Q: What surface does this nanobody cover on its target, the sulfurtransferase-like selenium metabolism protein YedF from Actinomycetes?

Target: MTTRPDFTLDLCGESCPYPVIHTLEALEGLEPGQTLEVTTDCPQAFRNVPDDATAAGHELVGTPSRVGARMTFVFRRGEEAITPTKTSKTSWWRRN

Starting binder: DVQLVESGGGLVQAGGSLRLSCAASGFTVYDYTMYWGRQAPGKGREWVSGIIKGSSATAYASSVKGRFTISRDNAKNTLYLQMNNLKPEDTALYYCAKNGTFSQEGAYWGQGTQVTVSS

The predicted pose of the binder on its target:
């Protein structure tokens, strides 16, 4: 099931709520179906990142892993057809 | 007037290293998410690495993770890409880009710097 993620985002050292903010911005910049691995070490983010990403329509892929103070998630960018707005804010990710 | 000037490219042996620079003018790099892209012969443009506005958070395409490091020098208003363990598939024109209200439309790309990796 697990494939290598298309992109990685290292948010370790960022205090809450920034891990959620940056995860959502990164996912919005991806094309639907692309995957993003996110690593964070803020305890509130362990719950808030997957909760808010899935609430925004993205898929949590597989099971989050935890190694020490770090938790790692993989998300798949949700389908663009689900979002009513087509004005893209994909400001920092380039489509392939 | 936003301007981005890339430099530091060249010809390098596989396994070698290069450091790219992107000198920015007309805006403060810290205030914007900045990224490096590349375009190889016969391929479309590819996102390589980004650094998030107002933070030290970084992101990488998995093909370069562990080999490339993006950084920012706010005093010099300059973005860097340290490229280690270069491979022939890294051969491309590398450009930096500014994300903002005119983000992905390419209005704020530099002309690029060529990196050629020989095997």
């Amino acid at each position: 099931m697990t494939t290598r993620p298309d992109f990685t985002l290292d948010l370790c050292g960022e205090s809450c709520p920034y891990p959620v903010i940056h995860t959502l911005e990164a996912l919005e910049g991806l094309e639907p179906g692309q995957t993003l691995e996110v690593t964070t070490d803020c305890p509130q983010a362990f719950r808030n990142v997957p909760d808010d990403a899935t609430a925004a329509g993205h898929e949590l892929v597989g099971t989050p892993s935890r190694v020490g103070a770090r938790m790692t998630f993989v998300f798949r960018r949700g389908e663009e057809a689900i979002t009513p707005t087509k004005t893209s804010k994909t400001s920092w990710w380039r489509r392939n | 007037d936003v301007q981005l000037v890339e430099s530091g490219g060249g010809l390098v042996q596989a396994g070698g290293s290069l450091r790219l620079s992107c000198a920015a003018s007309g805006f403060t790099v810290y205030d914007y998410t900045m990224y490096w892209g590349r375009q190889a012969p016969g391929k479309g443009r590819e996102w390589v690495s980004g650094i998030i506005k107002g933070s030290s958070a970084t992101a990488y395409a998995s093909s370069v993770k562990g080999r490339f490091t993006i950084s920012r020098d706010n005093a010099k208003n300059t973005l860097y890409l340290q490229m280690n363990n270069l491979k022939p598939e890294d051969t491309a024109l590398y450009y930096c880009a500014k994300n903002g209200t005119f983000s992905q439309e390419g209005a704020y790309w530099g002309q690029g710097t060529q990196v050629t990796v020989s095997s």

A: The structures and binding outcomes here are all computed, not measured. With each chain numbered sequentially, binder residues 58 to 62 run along the target's Asp6 to Asp10, mostly a strand, pairing backbone to backbone. The binder's CDR2 loop also meets target Glu14 and His22, while its Tyr35, Trp47 and Gln104 touch the target's C-terminal tail.

Q: Taking that binder as the parent sequence, is S55R+T58Q harmful or helpful to the complex?

A: In CDR2, Ser55 grazes target Glu14 and His22, and Thr58 shares a backbone hydrogen bond with target Asp10. The step is predicted to be very harmful. No reliable binding pose emerges, and neither swap can be singled out.

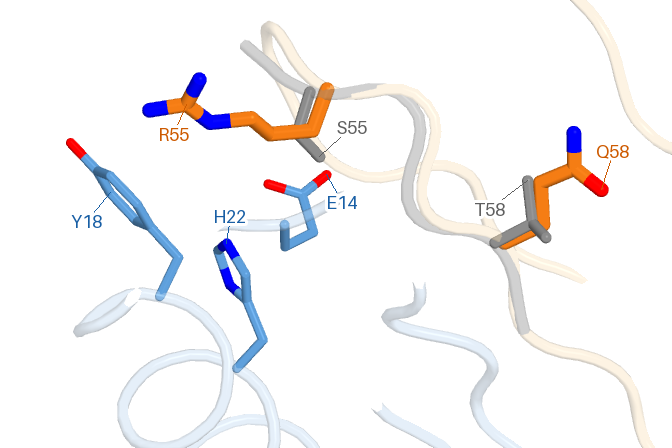
S55R+T58Q near target Glu14, Tyr18 and His22, with old side chains gray, new ones orange and target residues blue. Throughout, dashed lines are the polar contacts of just the one model drawn; the description keeps to bonds found in a majority of the models.

Q: What would you anticipate from G50A?

A: Gly50 in CDR2 has no stable target contact. A decline is predicted. Alanine makes none either, but the binder shifts and its Thr33 gains a hydrogen bond to target Glu25. Space at position 50 may be tight.

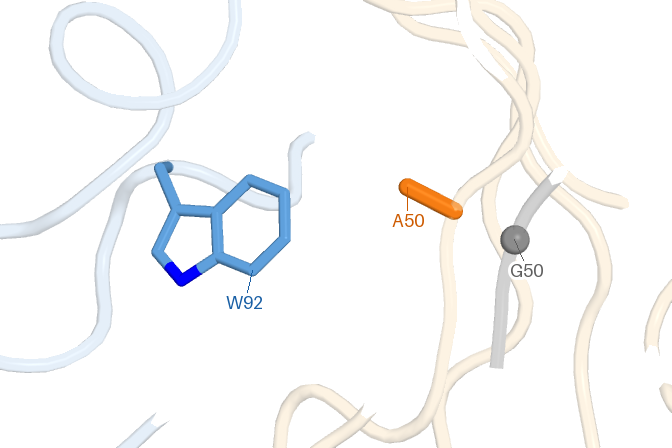
G50A beside target Trp92.

Q: Does T58N+N99K bind better or worse than the parent sequence?

A: Binder Thr58 pairs with target Asp10, and Asn99 in CDR3 brushes target Trp92. Predicted binding is far worse, with no dependable pose to show which swap is responsible.

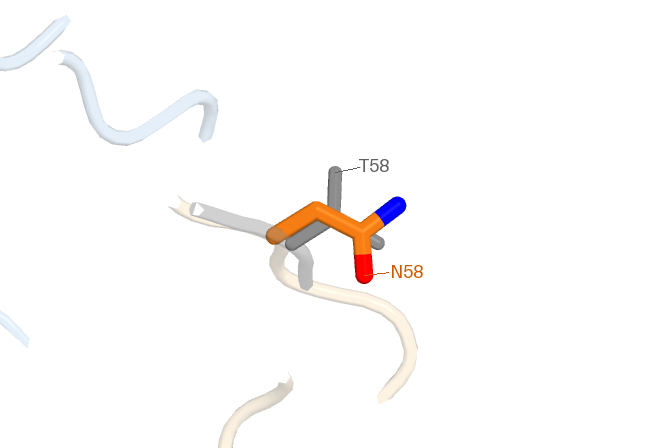
T58N, with no target residue near enough to draw.

Q: Does T58K+Q104L harm or help?

A: Thr58 has that backbone bond, and Gln104 in CDR3 rests against target Thr90. The prediction is roughly neutral, so the parent sequence stays. Lys58 keeps the bond, which involves only main-chain atoms, while Leu104 loses its contact.

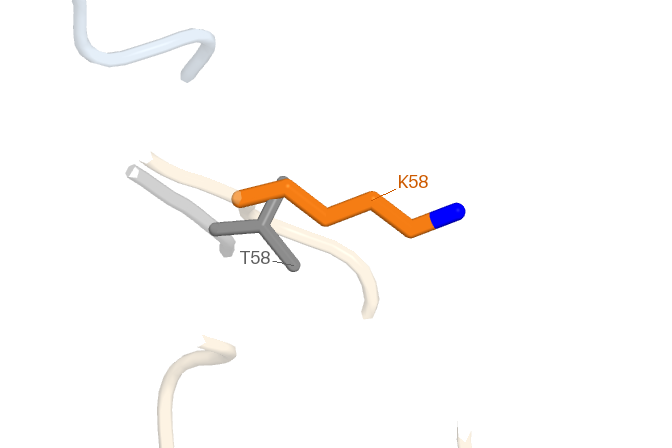
T58K, with no target residue in drawing range.

Q: What outcome would you expect from S103Q?

A: Ser103 in CDR3 has no lasting hold on the target, yet a steep decline is predicted. The binder's placement becomes uncertain, and the contacts do not explain why.

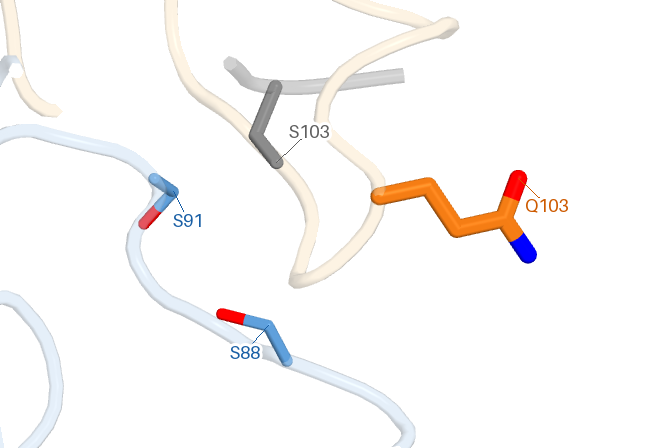
S103Q overlaid on the earlier pose, near target Ser88 and Ser91.

Q: Tell me whether Y35L leaves binding better or worse.

A: Tyr35 in CDR1 lies against target Trp92. Modelled binding is worse. The binder shifts, and both Leu35 and its Trp47 lose Trp92. Its Ser55 gains a hydrogen bond to target Glu14 and its Ser62 meets target Asp6, apparently too little to replace the aromatic packing.

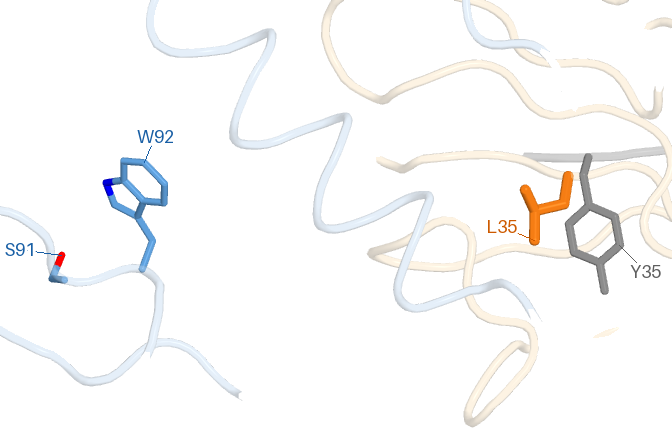
Y35L beside target Ser91 and Trp92.

Q: Is S56A+S103P harmful or helpful?

A: Ser56 in CDR2 skims target Glu14, and binder Ser103 has no regular partner. The pair is predicted to be very harmful, with no trustworthy pose. Proline may constrain CDR3, though its effect is not isolated.

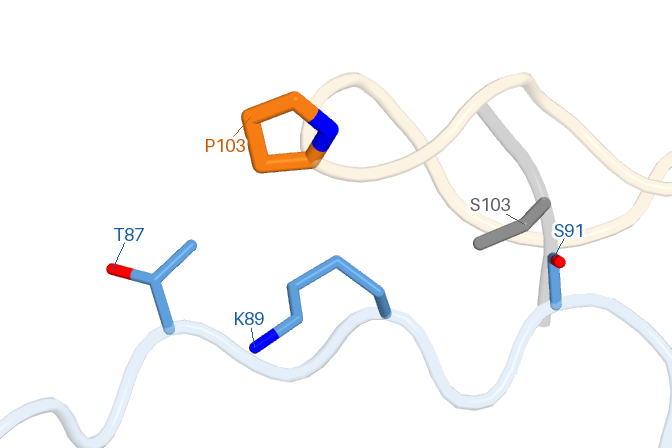
S103P overlaid on the earlier pose, near target Thr87, Lys89 and Ser91.

Q: What would G50N+A57I do to binding?

A: In CDR2, Gly50 makes no lasting contact and Ala57 sits against target Glu14. A large decline is expected, and no clear pose remains. Both swaps add bulk, so crowding is plausible.

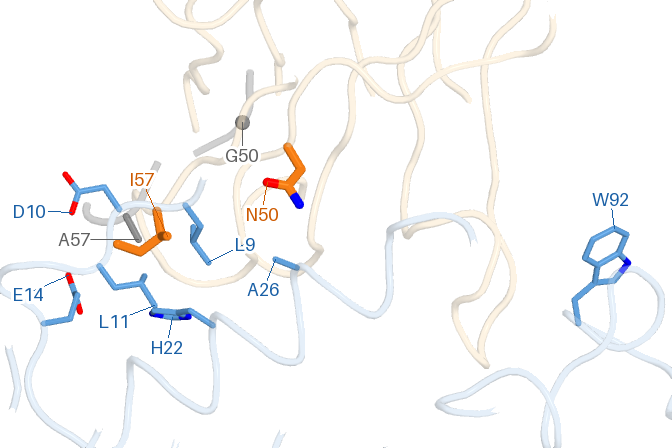
G50N+A57I among target Leu9, Asp10, Leu11, Glu14, His22 and Trp92.

Q: Is A57H better or worse than the parent sequence?

A: This replaces only the alanine against target Glu14. Computed binding is far worse, without a reliable pose. A ring probably cannot fit where the methyl group sits.

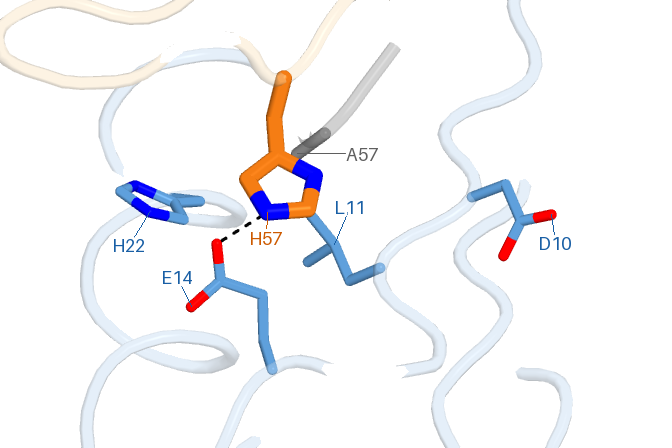
A57H near target Asp10, Leu11, Glu14 and His22.

Q: Does N99S harm or help the complex?

A: Binder Asn99 only brushes target Trp92. The swap is predicted to be harmful, and the binder finds no settled position. So faint a contact hardly explains that; asparagine may instead support the shape of CDR3.

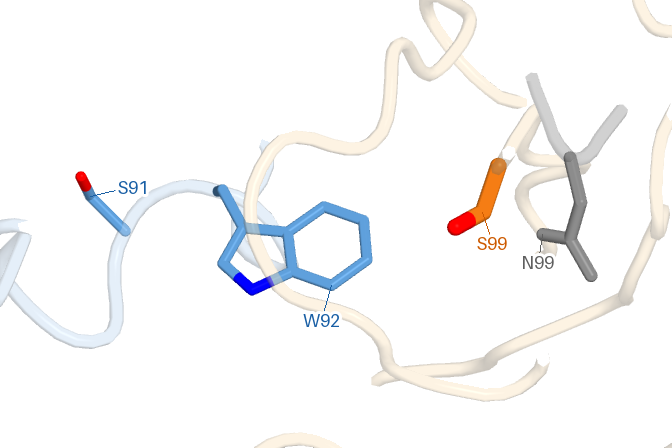
N99S near target Ser91 and Trp92.

Q: What would you anticipate from Y35F+A57L?

A: Binder Tyr35 meets target Trp92, and binder Ala57 meets target Glu14. The predicted decline is large, leaving the pose uncertain. That fits crowding at 57, although losing the tyrosine hydroxyl could contribute.

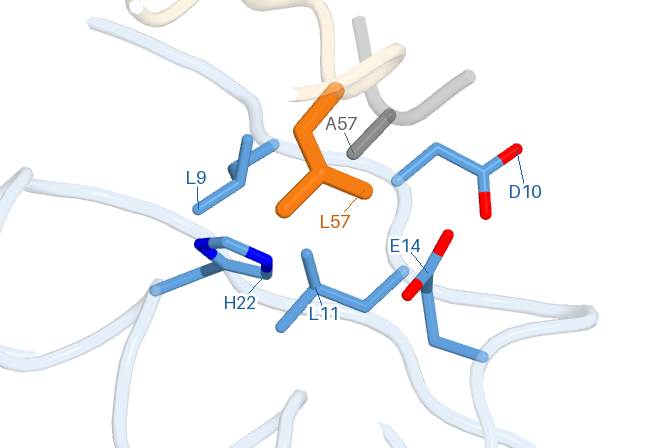
A57L among target Leu9, Asp10, Leu11, Glu14 and His22.

Q: Tell me whether T33N leaves binding better or worse.

A: Thr33 in CDR1 has no consistent target partner. Predicted binding is better, and T33N joins the parent sequence. Asn33 forms a hydrogen bond to target Glu25, on a helix, and rests against target Trp92. Its amide reaches farther than threonine's hydroxyl, which probably helps it donate to the carboxylate.

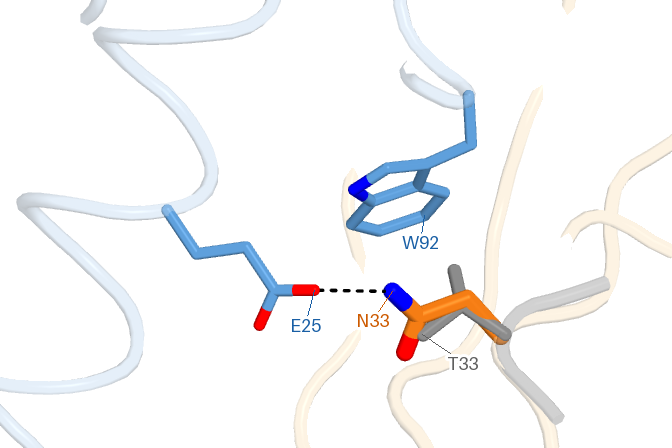
T33N with target Glu25 and Trp92.

Q: Is T58K+T101F harmful or helpful?

A: Binder Thr58 pairs with the backbone of target Asp10, while Thr101 in CDR3 has no stable contact. The step is predicted to help, and both swaps are carried forward. Lys58 keeps the backbone bond. The pose shifts, with Phe101 just grazing target Gly29 and binder Phe102 settling against that glycine. The gain may come from repositioning CDR3 on the helix, though neither swap is tested alone.

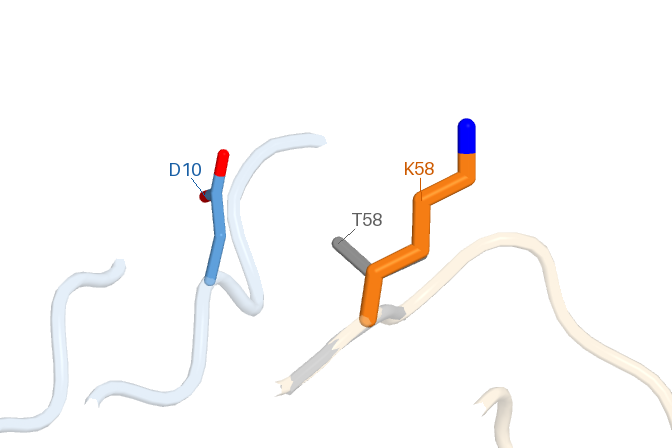
T58K beside target Asp10.

Q: What would you expect from F102H+S103T?

A: Binder Phe102 now nestles among target Phe7, Ala26, Gly29, Leu30 and Leu36. Binder Ser103 lies against Gly29 and shares a backbone hydrogen bond with it. A steep decline is predicted, with no dependable pose. Polar histidine likely suits that hydrophobic patch poorly, and threonine's branch may also disturb the loop.

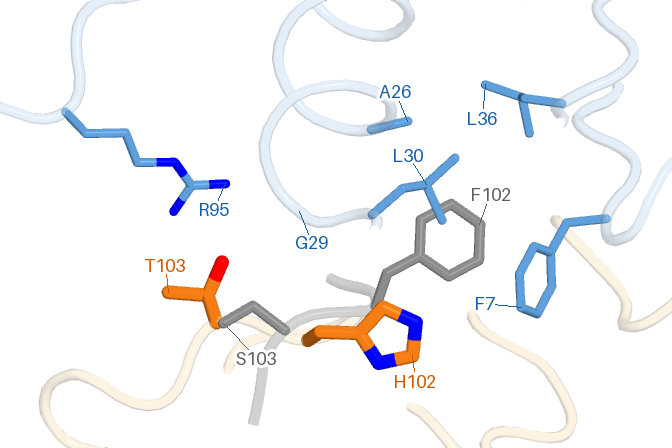
F102H+S103T overlaid on the earlier pose, near target Phe7, Ala26, Gly29, Leu30 and Leu36.

Q: Is F102G+S103T better or worse than the parent sequence?

A: The same two binder residues hold the hydrophobic patch and target Gly29. Modelled binding is worse. Neither replacement keeps a stable contact, and the binder shifts, bringing its Trp47 against target Trp93. Glycine has no side chain to cover the patch, but S103T appears in both steps and could share the blame.

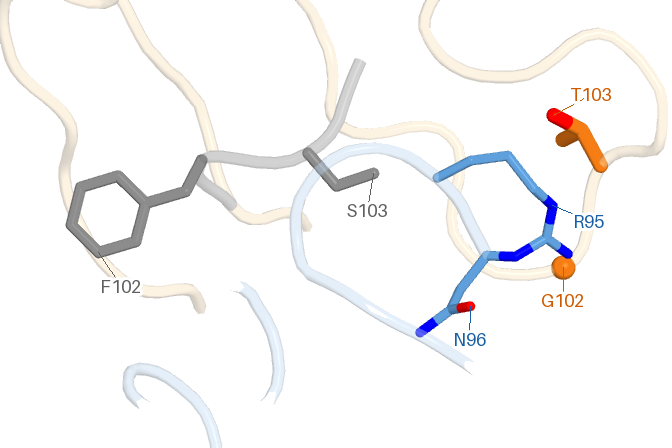
F102G+S103T near target Arg95 and Asn96, with the old binder overlaid on the new pose.

Q: Does I52M+S56N harm or help?

A: In CDR2, Ile52 leans on target His22 and Ser56 skims target Glu14. The pair is predicted to help, and both enter the parent sequence. Met52 keeps His22 and also reaches target Glu25, while Asn56 lightly touches target Asp10 and Glu14. Methionine's longer, flexible chain may fit the helix better, though the two contributions cannot be separated.

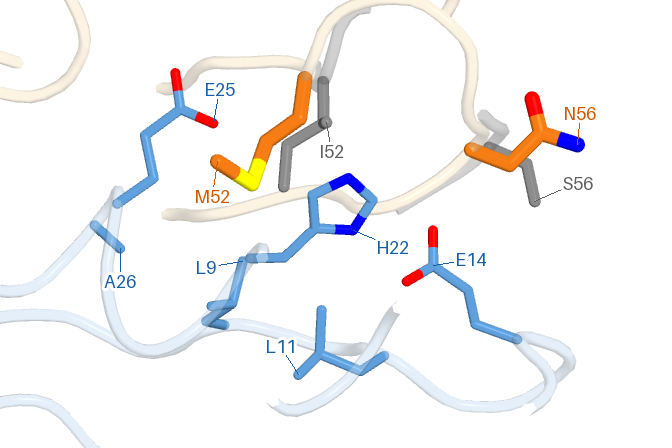
I52M+S56N among target Leu9, Leu11, Glu14, His22, Glu25 and Ala26.

Q: What would A57G+F102L do to binding?

A: Binder Ala57 now brushes target Leu9, Asp10, Leu11, Glu14 and His22, and binder Phe102 covers the hydrophobic patch. A decline is expected. Gly57 loses target Leu9 and His22, while Leu102 keeps target Phe7, Ala26 and Leu30 but loses Gly29 and Leu36. Looser packing at either site, or glycine's flexibility, could be responsible.

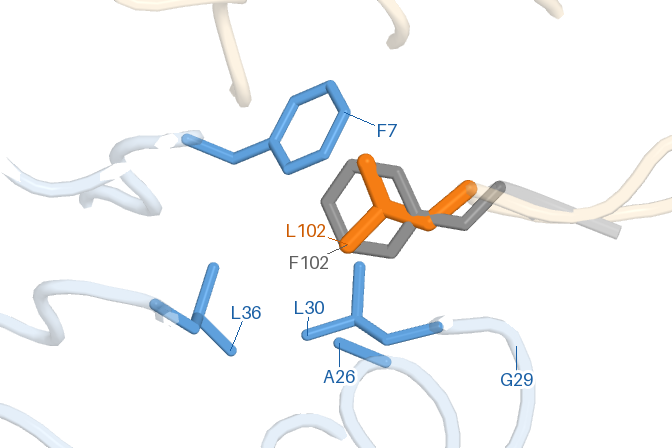
F102L near target Phe7, Ala26, Gly29, Leu30 and Leu36, with the old binder overlaid on the new pose.

Q: Does F102L+Q104F leave binding better or worse?

A: Binder Phe102 occupies the same patch, and binder Gln104 now has no regular partner. Predicted binding is about equal, so the parent sequence stays. Leu102 again holds target Phe7, Ala26 and Leu30, Phe104 finds no lasting contact, and binder Phe101 gains target Leu9. Leucine seems tolerable here, which points toward A57G in the previous step, unless Q104F is compensating.

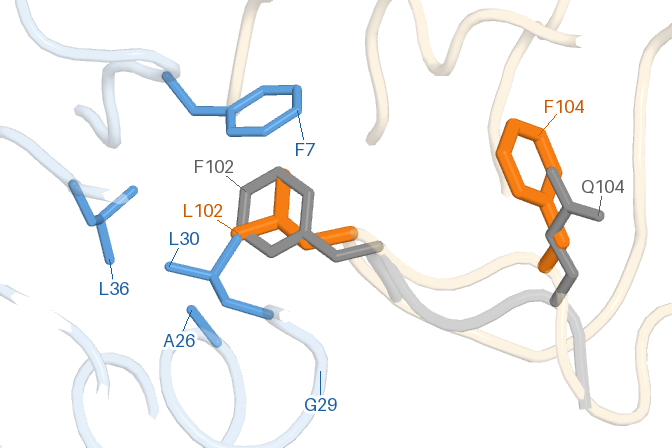
F102L+Q104F near target Phe7, Ala26, Gly29, Leu30 and Leu36.

Q: Which design comes out best overall?

A: The one carrying T33N+I52M+S56N+T58K+T101F. It is predicted to bind far better than the starting binder, with a confidently modelled interface.

Final binder: DVQLVESGGGLVQAGGSLRLSCAASGFTVYDYNMYWGRQAPGKGREWVSGIMKGSNAKAYASSVKGRFTISRDNAKNTLYLQMNNLKPEDTALYYCAKNGFFSQEGAYWGQGTQVTVSS

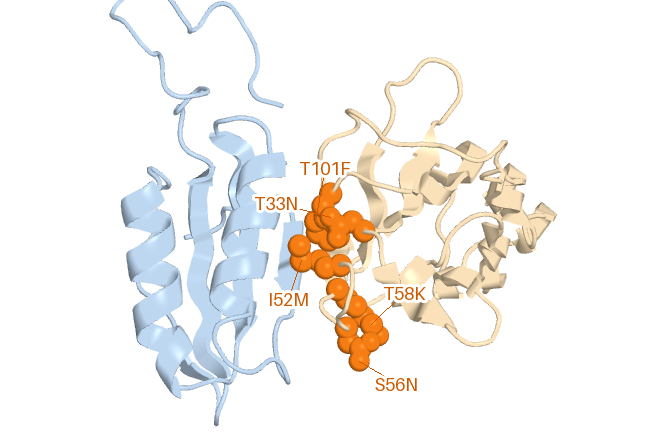
The whole final complex, with the target pale blue, the binder pale orange and side chains that differ from the start as orange spheres.

Q: What does this target want from a binder?

A: The predictions favor backbone pairing of binder positions 58, 60 and 62 with target Asp10, Thr8 and Asp6. Nonpolar side chains support it, with binder Ala59 on target Leu9, and binder Trp47 and Ala61 on target Phe7. They favor hydrogen-bond donors facing the target's acids, Asn33 for Glu25 and Ser55 for Glu14, and a flexible Met52 across target His22 and Glu25.

In CDR3, they favor Phe101 on target Ala26, Ser103 against target Gly29, and a large hydrophobic residue at 102, phenylalanine or possibly leucine, on the patch around target Phe7 and Leu30. They also favor keeping binder Tyr35, Gly50, Ala57 and Asn99. They disfavor bulk at 50 or 57, histidine or glycine at 102, and every replacement tried at 103, though much of that evidence comes from paired swaps.